Student: The target is L-rhamnose mutarotase from Bacteroides thetaiotaomicron.

Target sequence: MKREAFKMYLKPGYEAEYEKRHAAIWPELKALLSKNGVSDYSIYWDKETNILFAFQKTEGEGGSQDLGNTEIVQKWWDYMADIMEVNPDNSPVSIPLPEVFHMD

Starting minibinder: SNPLADLYVRLYAKQPTTRAEIDRFFDDIIARIKKEGRPGSAEAVREIEELRKKNLPFLQASQRVAEILKRNGLVTLADFRAAMAKNPRPAPG

Here is the predicted structure of the unmutated complex.
């Protein structure tokens, strides 16, 4: 079980829409994430900066990293691209954050 | 595969931050567009030269360049996806 953290960037004014879309997260996307070992996935919004801080646990090596080549994830990216800062393939701009402390 | 998309992704991955680094990003992209000389190249170069005058932060500048490349028929979304598939990506946001 590996802990991962990363930050993403929300476009200004879209915090309620971001929350609304995740409250209605596609069941197929949720199932894919769970099937591929992603758990404890939380996203926090920093109002001052509009940065989204994401935390998750992943099982095994390369689990969530392979998901970006799936059709359902690419459709989710296309759906979210209007309210987030994105890369040229519509994946969210995402900066990994190194873990500097952990306590069980 | 699209060599222009591959170059863009390689340069994007460096995450330029200084003015000099961002200028090199523009220079390299423009040079490749001119070298390839495909239909839409002249307009794409013109649009990118106008863009660089705005001195935008890299994230905004790179997003605008990608849009210019797509709009002028030089790179498709599928081309960018293929170029980026070579790197690990996080779970969907």
């Amino acid at each position: 079980m590996k802990r991962e953290a990363f930050k993403m960037y929300l476009k200004p004014g879209y915090e309620a829409e971001y929350e609304k879309r995740h409250a209605a997260i596609w069941p197929e996307l949720k199932a894919l994430l769970s099937k591929n070992g992603v758990s404890d996935y939380s996203i926090y919004w920093d109002k001052e900066t509009n940065i989204l801080f994401a935390f998750q646990k992943t099982e095994g090596e390369g689990g969530s990293q392979d998901l970006g080549n799936t059709e359902i994830v690419q459709k989710w990216w296309d759906y979210m691209a209007d309210i987030m800062e994105v890369n040229p393939d519509n994946s969210p701009v995402s900066i990994p954050l190194p873990e500097v402390f952990h306590m069980d | 595969s699209n060599p222009l998309a591959d170059l863009y992704v390689r340069l994007y991955a460096k995450q330029p931050t200084t003015r000099a680094e961002i200028d090199r990003f523009f220079d390299d992209i423009i040079a490749r567009i001119k070298k390839e000389g495909r239909p839409g190249s002249a307009e794409a170069v013109r649009e990118i030269e106008e863009l660089r005058k705005k001195n935008l932060p890299f994230l905004q500048a790179s997003q605008r360049v990608a849009e210019i490349l797509k709009r002028n028929g030089l790179v498709t979304l599928a081309d960018f996806r293929a170029a980026m598939a070579k790197n690990p990506r996080p779970a969907p946001g």

Tutor: All the structures and changes in binding here come from prediction, not measurement.

Student: What does the first trial, M84R in the binder's helix 5, do?

Tutor: It leaves predicted binding about the same, so the starting design stays. Methionine rests against target N87 and D89. Arginine forms a salt bridge with target D89, hydrogen bonds to Q65 and meets G68 and W77. But the binder shifts and its R89 loses target W77, so gains and losses may cancel.

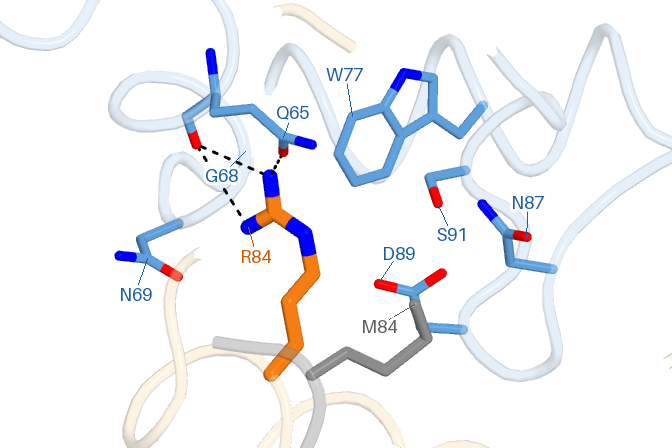
Binder M84R near target Q65, W77 and D89, with the old side chain gray, the new one orange and target residues blue. Throughout, dashed lines are the polar contacts of just the one model drawn; the text counts only contacts that most of the models share.

Student: And K70M, in helix 4?

Tutor: Predicted binding hardly changes, and the mutation is dropped. Lysine hydrogen bonds to the backbone of target P88, which methionine's side chain cannot do. New contacts from binder R89 to target D66 and S91 may compensate.

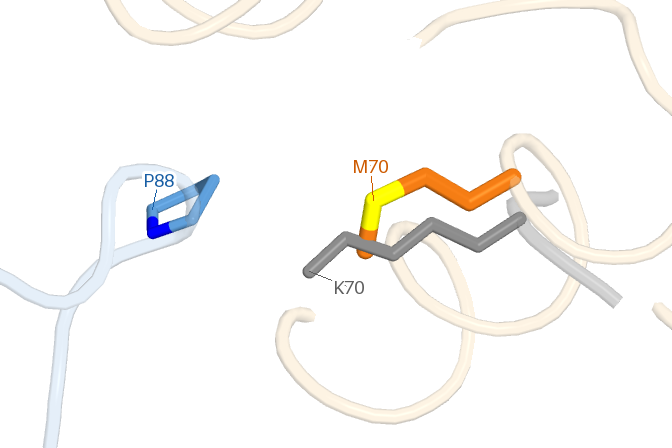
Binder K70M beside target P88.

Student: What about M84H with P90N, in the binder's tail loop?

Tutor: The pair is neutral for predicted binding and is not kept. Histidine holds target D89 but loses N87. Position 90 trades contact with target F6 and S94 for hydrogen bonds to the backbone of Q65 and D66.

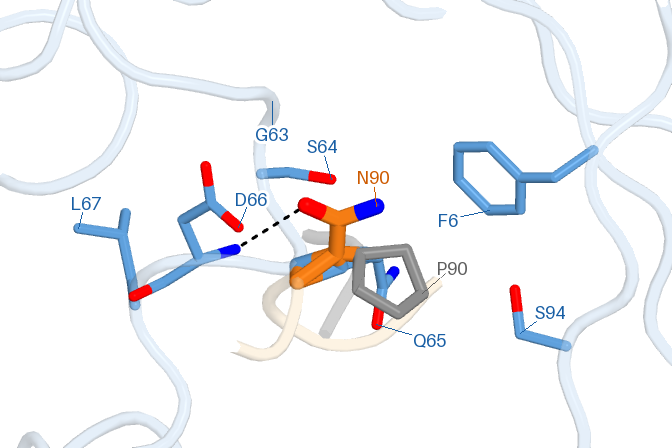
Binder P90N among target F6, Q65, D66 and S94.

Student: How does P88Y in that tail fare?

Tutor: It is predicted to strengthen binding and becomes the best design so far. The contacts don't explain why: neither residue steadily touches the target, and as the binder shifts, its R89 loses the salt bridge to target D89.

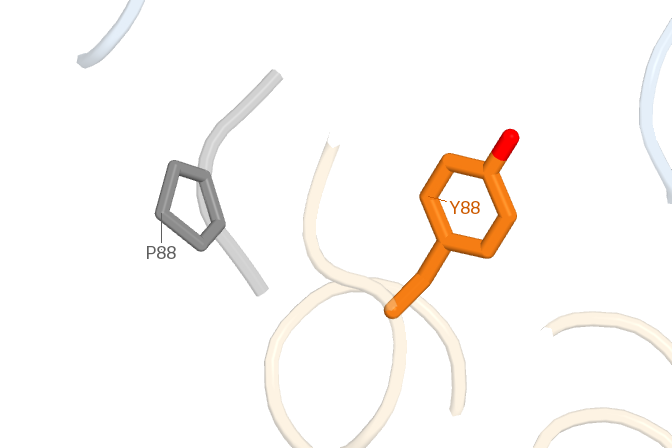
Binder P88Y, with the old binder laid onto the new pose.

Student: What does G93L do at the binder's tip?

Tutor: It gives a poorer predicted binder. Glycine has no lasting contact here, while leucine nestles against target L29, L33, Y41 and W76 and adds hydrogen bonds through its backbone. However, the binder moves and its Y12 loses packing against target N87 and P88, so fitting leucine may carry a cost elsewhere.

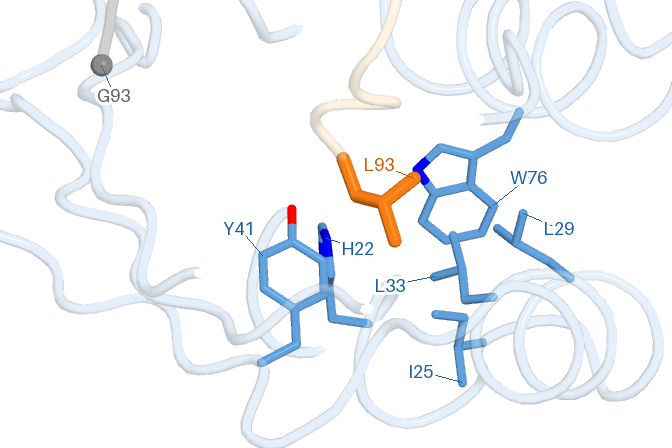
Binder G93L near target L29, L33, Y41 and W76, with the old binder laid onto the new pose.

Student: And Y12K, in helix 1?

Tutor: That is predicted to destabilize the complex. Tyrosine hydrogen bonds to target N87 and lies against N87 and P88, whereas lysine only grazes N87. A flat ring with a polar tip probably suits this target loop better than a flexible, charged chain.

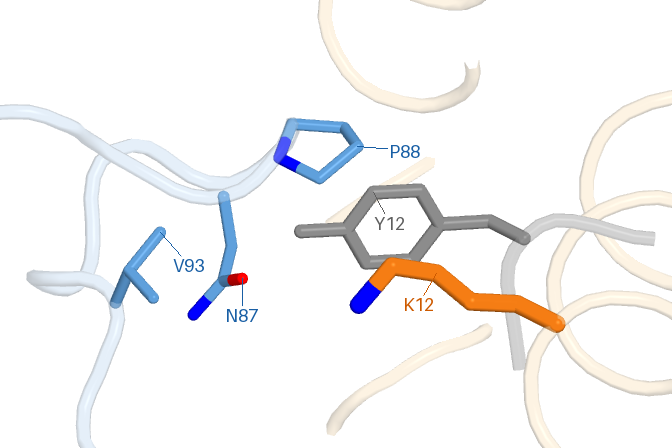
Binder Y12K near target N87, P88 and V93.

Student: What happens with M84Y?

Tutor: Predicted binding weakens. Tyrosine touches target N87, P88 and D89 just as methionine does, but the pose shifts and binder Y12 loses its packing there. The rigid ring may fit this shared surface less easily.

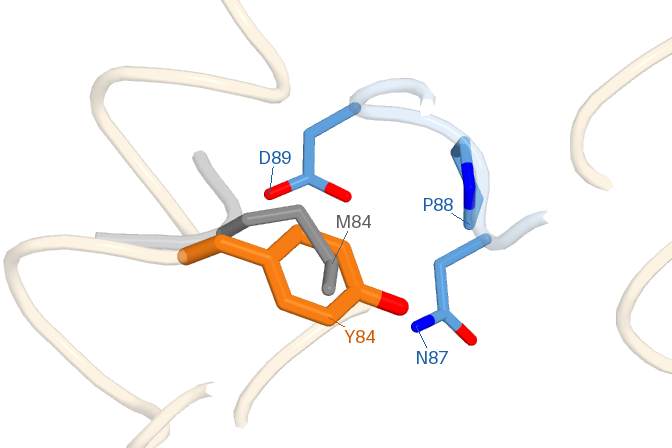
Binder M84Y beside target N87, P88 and D89.

Student: How about R32Q in helix 2, with N87Q in the binder's tail?

Tutor: Together they make a poorer predicted binder. Neither original residue steadily contacts the target, and of the replacements only Q87 brushes it, at D66. The binder shifts and its R81 loses a hydrogen bond to the backbone of target Q74, but neither mutation can be blamed alone.

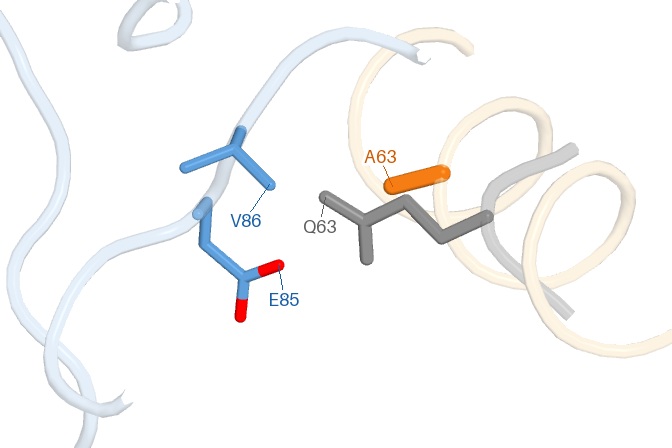
Binder Q63A beside target E85 and V86.

Student: That pair follows a separate trial of Q63A, in helix 4. How do the two trials compare?

Tutor: Q63A is predicted to weaken binding greatly, and R32Q with N87Q less severely, so both are dropped. Binder Q63 hydrogen bonds to target E85 and the backbone of V86. Alanine's methyl group cannot do that, and with it the binder has no reliable placement.

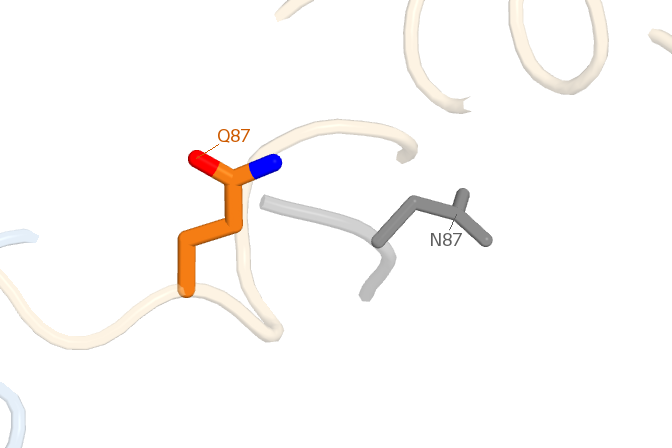
Binder N87Q, with the old binder laid onto the new pose.

Student: What about L59Q in helix 4, with N87Y in the binder's tail?

Tutor: They are predicted to stabilize the complex slightly, and join P88Y in the best design so far. Position 59 moves from target E85 to V93, while binder position 87 has no steady contact before or after. Binder Q63 loses its hydrogen bonds, so the gain has no clear explanation, and neither mutation earns sole credit.

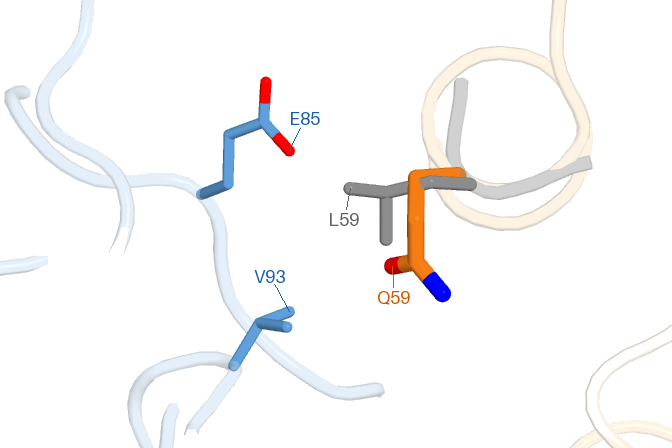
Binder L59Q near target E85 and V93.

Student: What does G93L do on this background?

Tutor: It is predicted to weaken binding. Glycine lightly touches a largely aromatic target pocket, and leucine settles against target L29, L33, Y41 and W76. Again the binder shifts, this time parting its M84 from target N87.

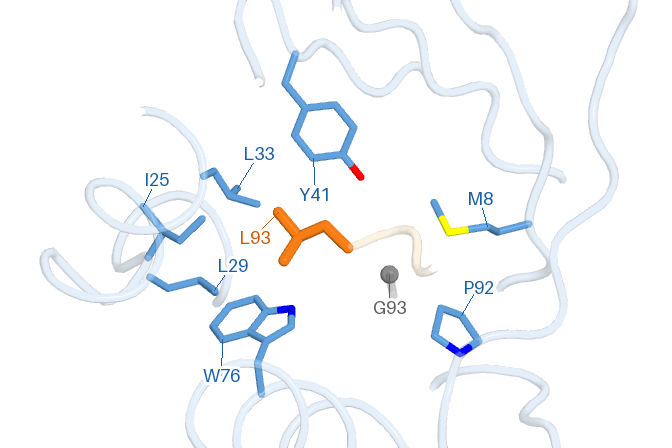
Binder G93L among target L29, L33, Y41 and W76.

Student: And P90H in the tail?

Tutor: The result is a poorer predicted binder. Proline skims target W77, D89 and S91, while histidine leans on S94. That may be too little to offset binder M84 losing target P88.

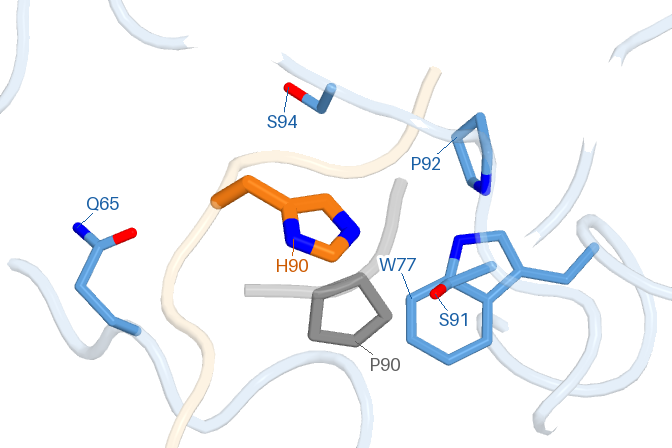
Binder P90H near target W77, S91 and S94, with the old binder laid onto the new pose.

Student: How does Q63W fare?

Tutor: It is predicted to destabilize the complex severely. Glutamine now only grazes target K11 and V86, yet tryptophan leaves no trustworthy bound arrangement. Since alanine also fares badly, glutamine's size and polarity may matter more than any particular hydrogen bond.

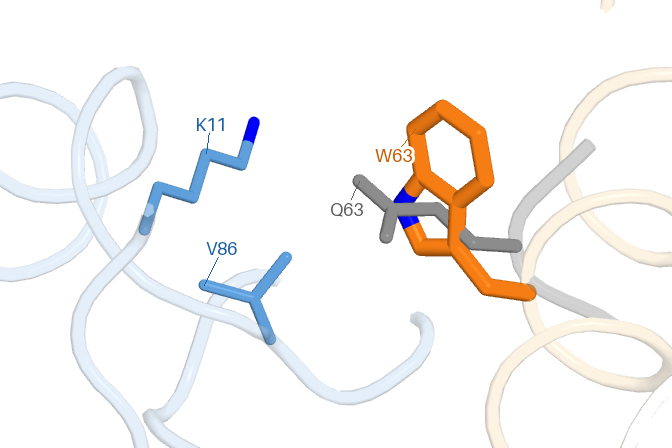
Binder Q63W near target K11 and V86.

Student: And Q59Y, a helical turn away?

Tutor: Predicted binding falls sharply. Glutamine rests against target V93, but with tyrosine the binder cannot be placed with confidence. The ring may be too bulky where leucine and glutamine both fit.

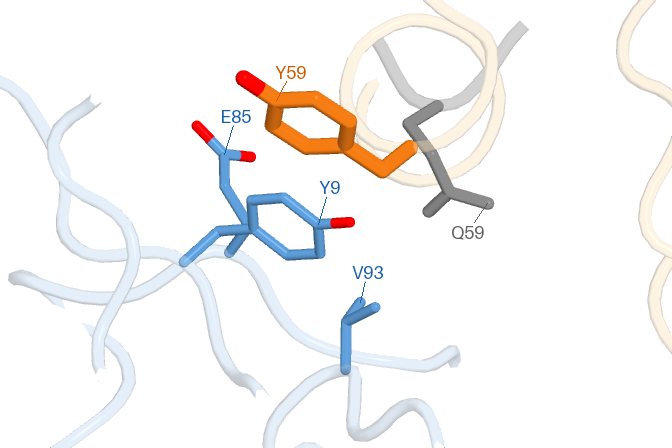
Binder Q59Y near target Y9, E85 and V93.

Student: What about Y88P, restoring the binder's original proline?

Tutor: This is a slightly better predicted binder and becomes the best design so far. Tyrosine just brushes target N87 and proline has no steady contact, but neighboring binder R89 gains target G68 and N69. Tyrosine helped before L59Q and N87Y arrived, so the preference seems to depend on context.

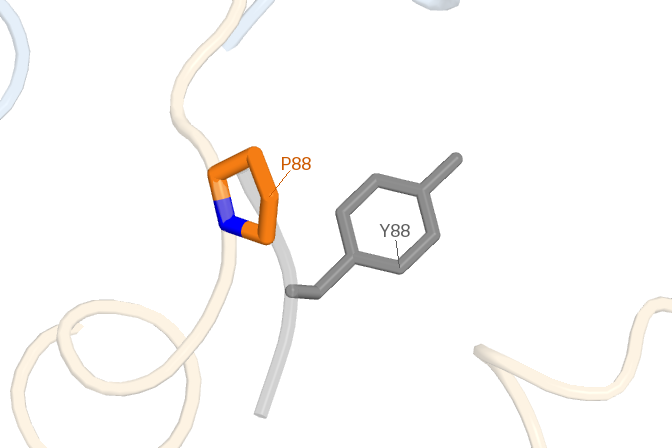
Binder Y88P, with the old binder laid onto the new pose.

Student: With that proline back, what does G93L do?

Tutor: It is again predicted to destabilize the complex. Glycine's backbone hydrogen bonds to target Y18 and H22. Leucine's bonds to H22, Y41 and W76, and its side chain finds the same hydrophobic patch, but binder Y12 loses target N87 and P88. Each time, filling the pocket seems to loosen the hold on that loop.

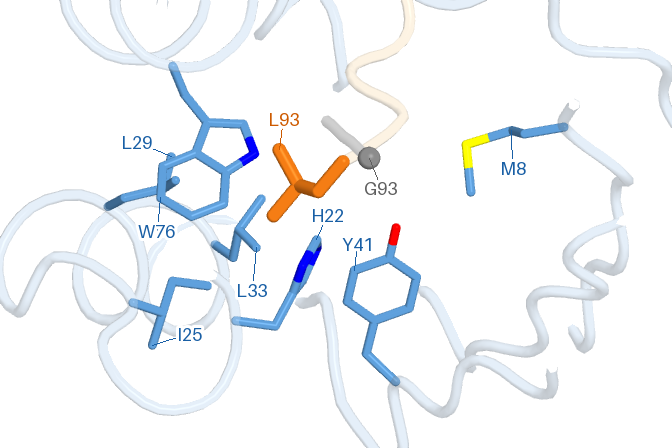
Binder G93L among target H22, L29, L33, Y41 and W76.

Student: And M84F together with P92A in the binder's tail?

Tutor: They are predicted to weaken binding. Phenylalanine keeps methionine's partners. Alanine keeps target L29 and adds a hydrogen bond from its backbone to H22, but loses proline's contact with L33 and V73. Reduced hydrophobic contact could matter, though the mutations aren't separated.

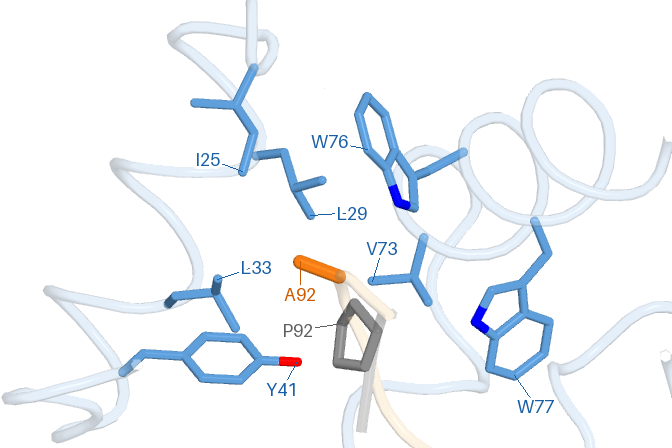
Binder P92A near target L29, L33, Y41 and V73.

Student: What does P90H do now?

Tutor: It is predicted to strengthen binding slightly, giving the best design so far. Proline lies against target W77, S91 and P92. Histidine instead reaches target F6, S94 and P96 and hydrogen bonds to S94, plausibly suiting a ring with polar nitrogens. Only binder position 88 differs from the earlier P90H trial, so proline there may help orient the tail.

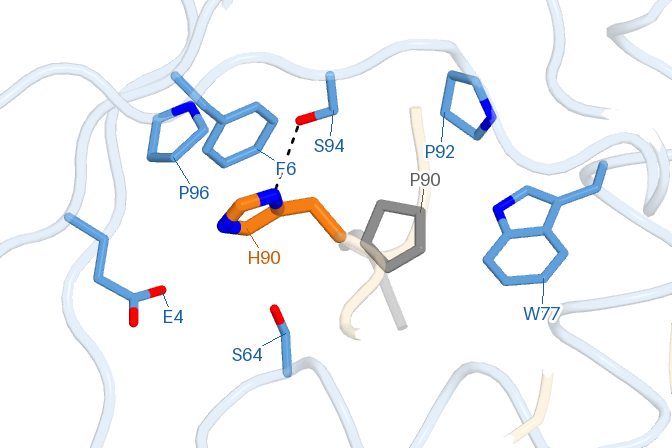
Binder P90H near target F6, S94 and P96.

Student: And A85L, in helix 5?

Tutor: That makes a poorer predicted binder. Both residues merely graze target N69, so the extra bulk adds little. Meanwhile, binder R89 and H90 lose their hydrogen bonds to target N69 and S94, which may explain the decline.

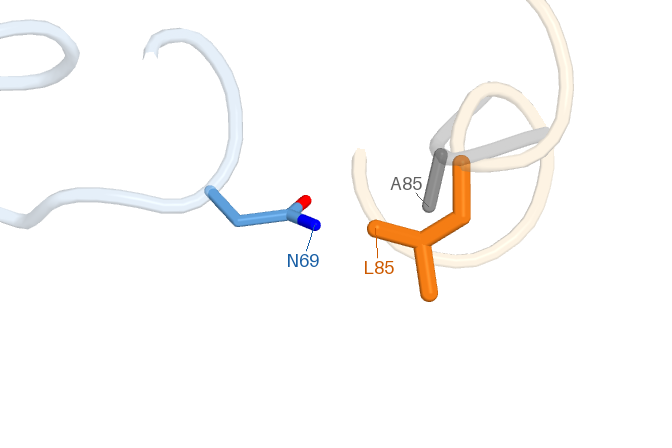
Binder A85L beside target N69.

Student: Which design is best overall?

Tutor: The one carrying L59Q, N87Y and P90H. It is a far better predicted binder than the start, with moderate confidence in its modelled interface.

Final sequence: SNPLADLYVRLYAKQPTTRAEIDRFFDDIIARIKKEGRPGSAEAVREIEELRKKNLPFQQASQRVAEILKRNGLVTLADFRAAMAKYPRHAPG

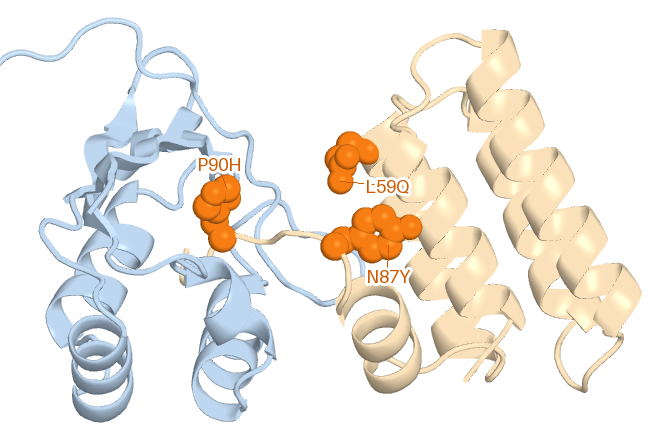
The final complex, with the target pale blue, the binder pale orange and side chains that differ from the start as orange spheres.

Student: So what does this target want from a binder?

Tutor: The predictions favor holding the target's N87 to D89 loop while the tail reaches its aromatic pocket. Binder Y8, Y12, L77, F80 and M84 cover that loop with aromatic and hydrophobic side chains, Y12 adding a hydrogen bond. Binder R81 and R89 supply positive charges for target D78 and D89.

In the tail, they favor histidine at 90 against target F6, S94 and P96, provided binder position 88 is proline. Small residues follow: A91 and P92 meet hydrophobic surfaces, and G93 offers its backbone to target H22 and W76. Glutamine is favored at binder positions 59 and 63, although neither has a steady contact in the final model.

They disfavor large rings at those two positions, alanine at 63, lysine at 12, tyrosine at 84 and leucine at 85 or 93. Extra local contact seems to help only when the rest of the interface can accommodate it.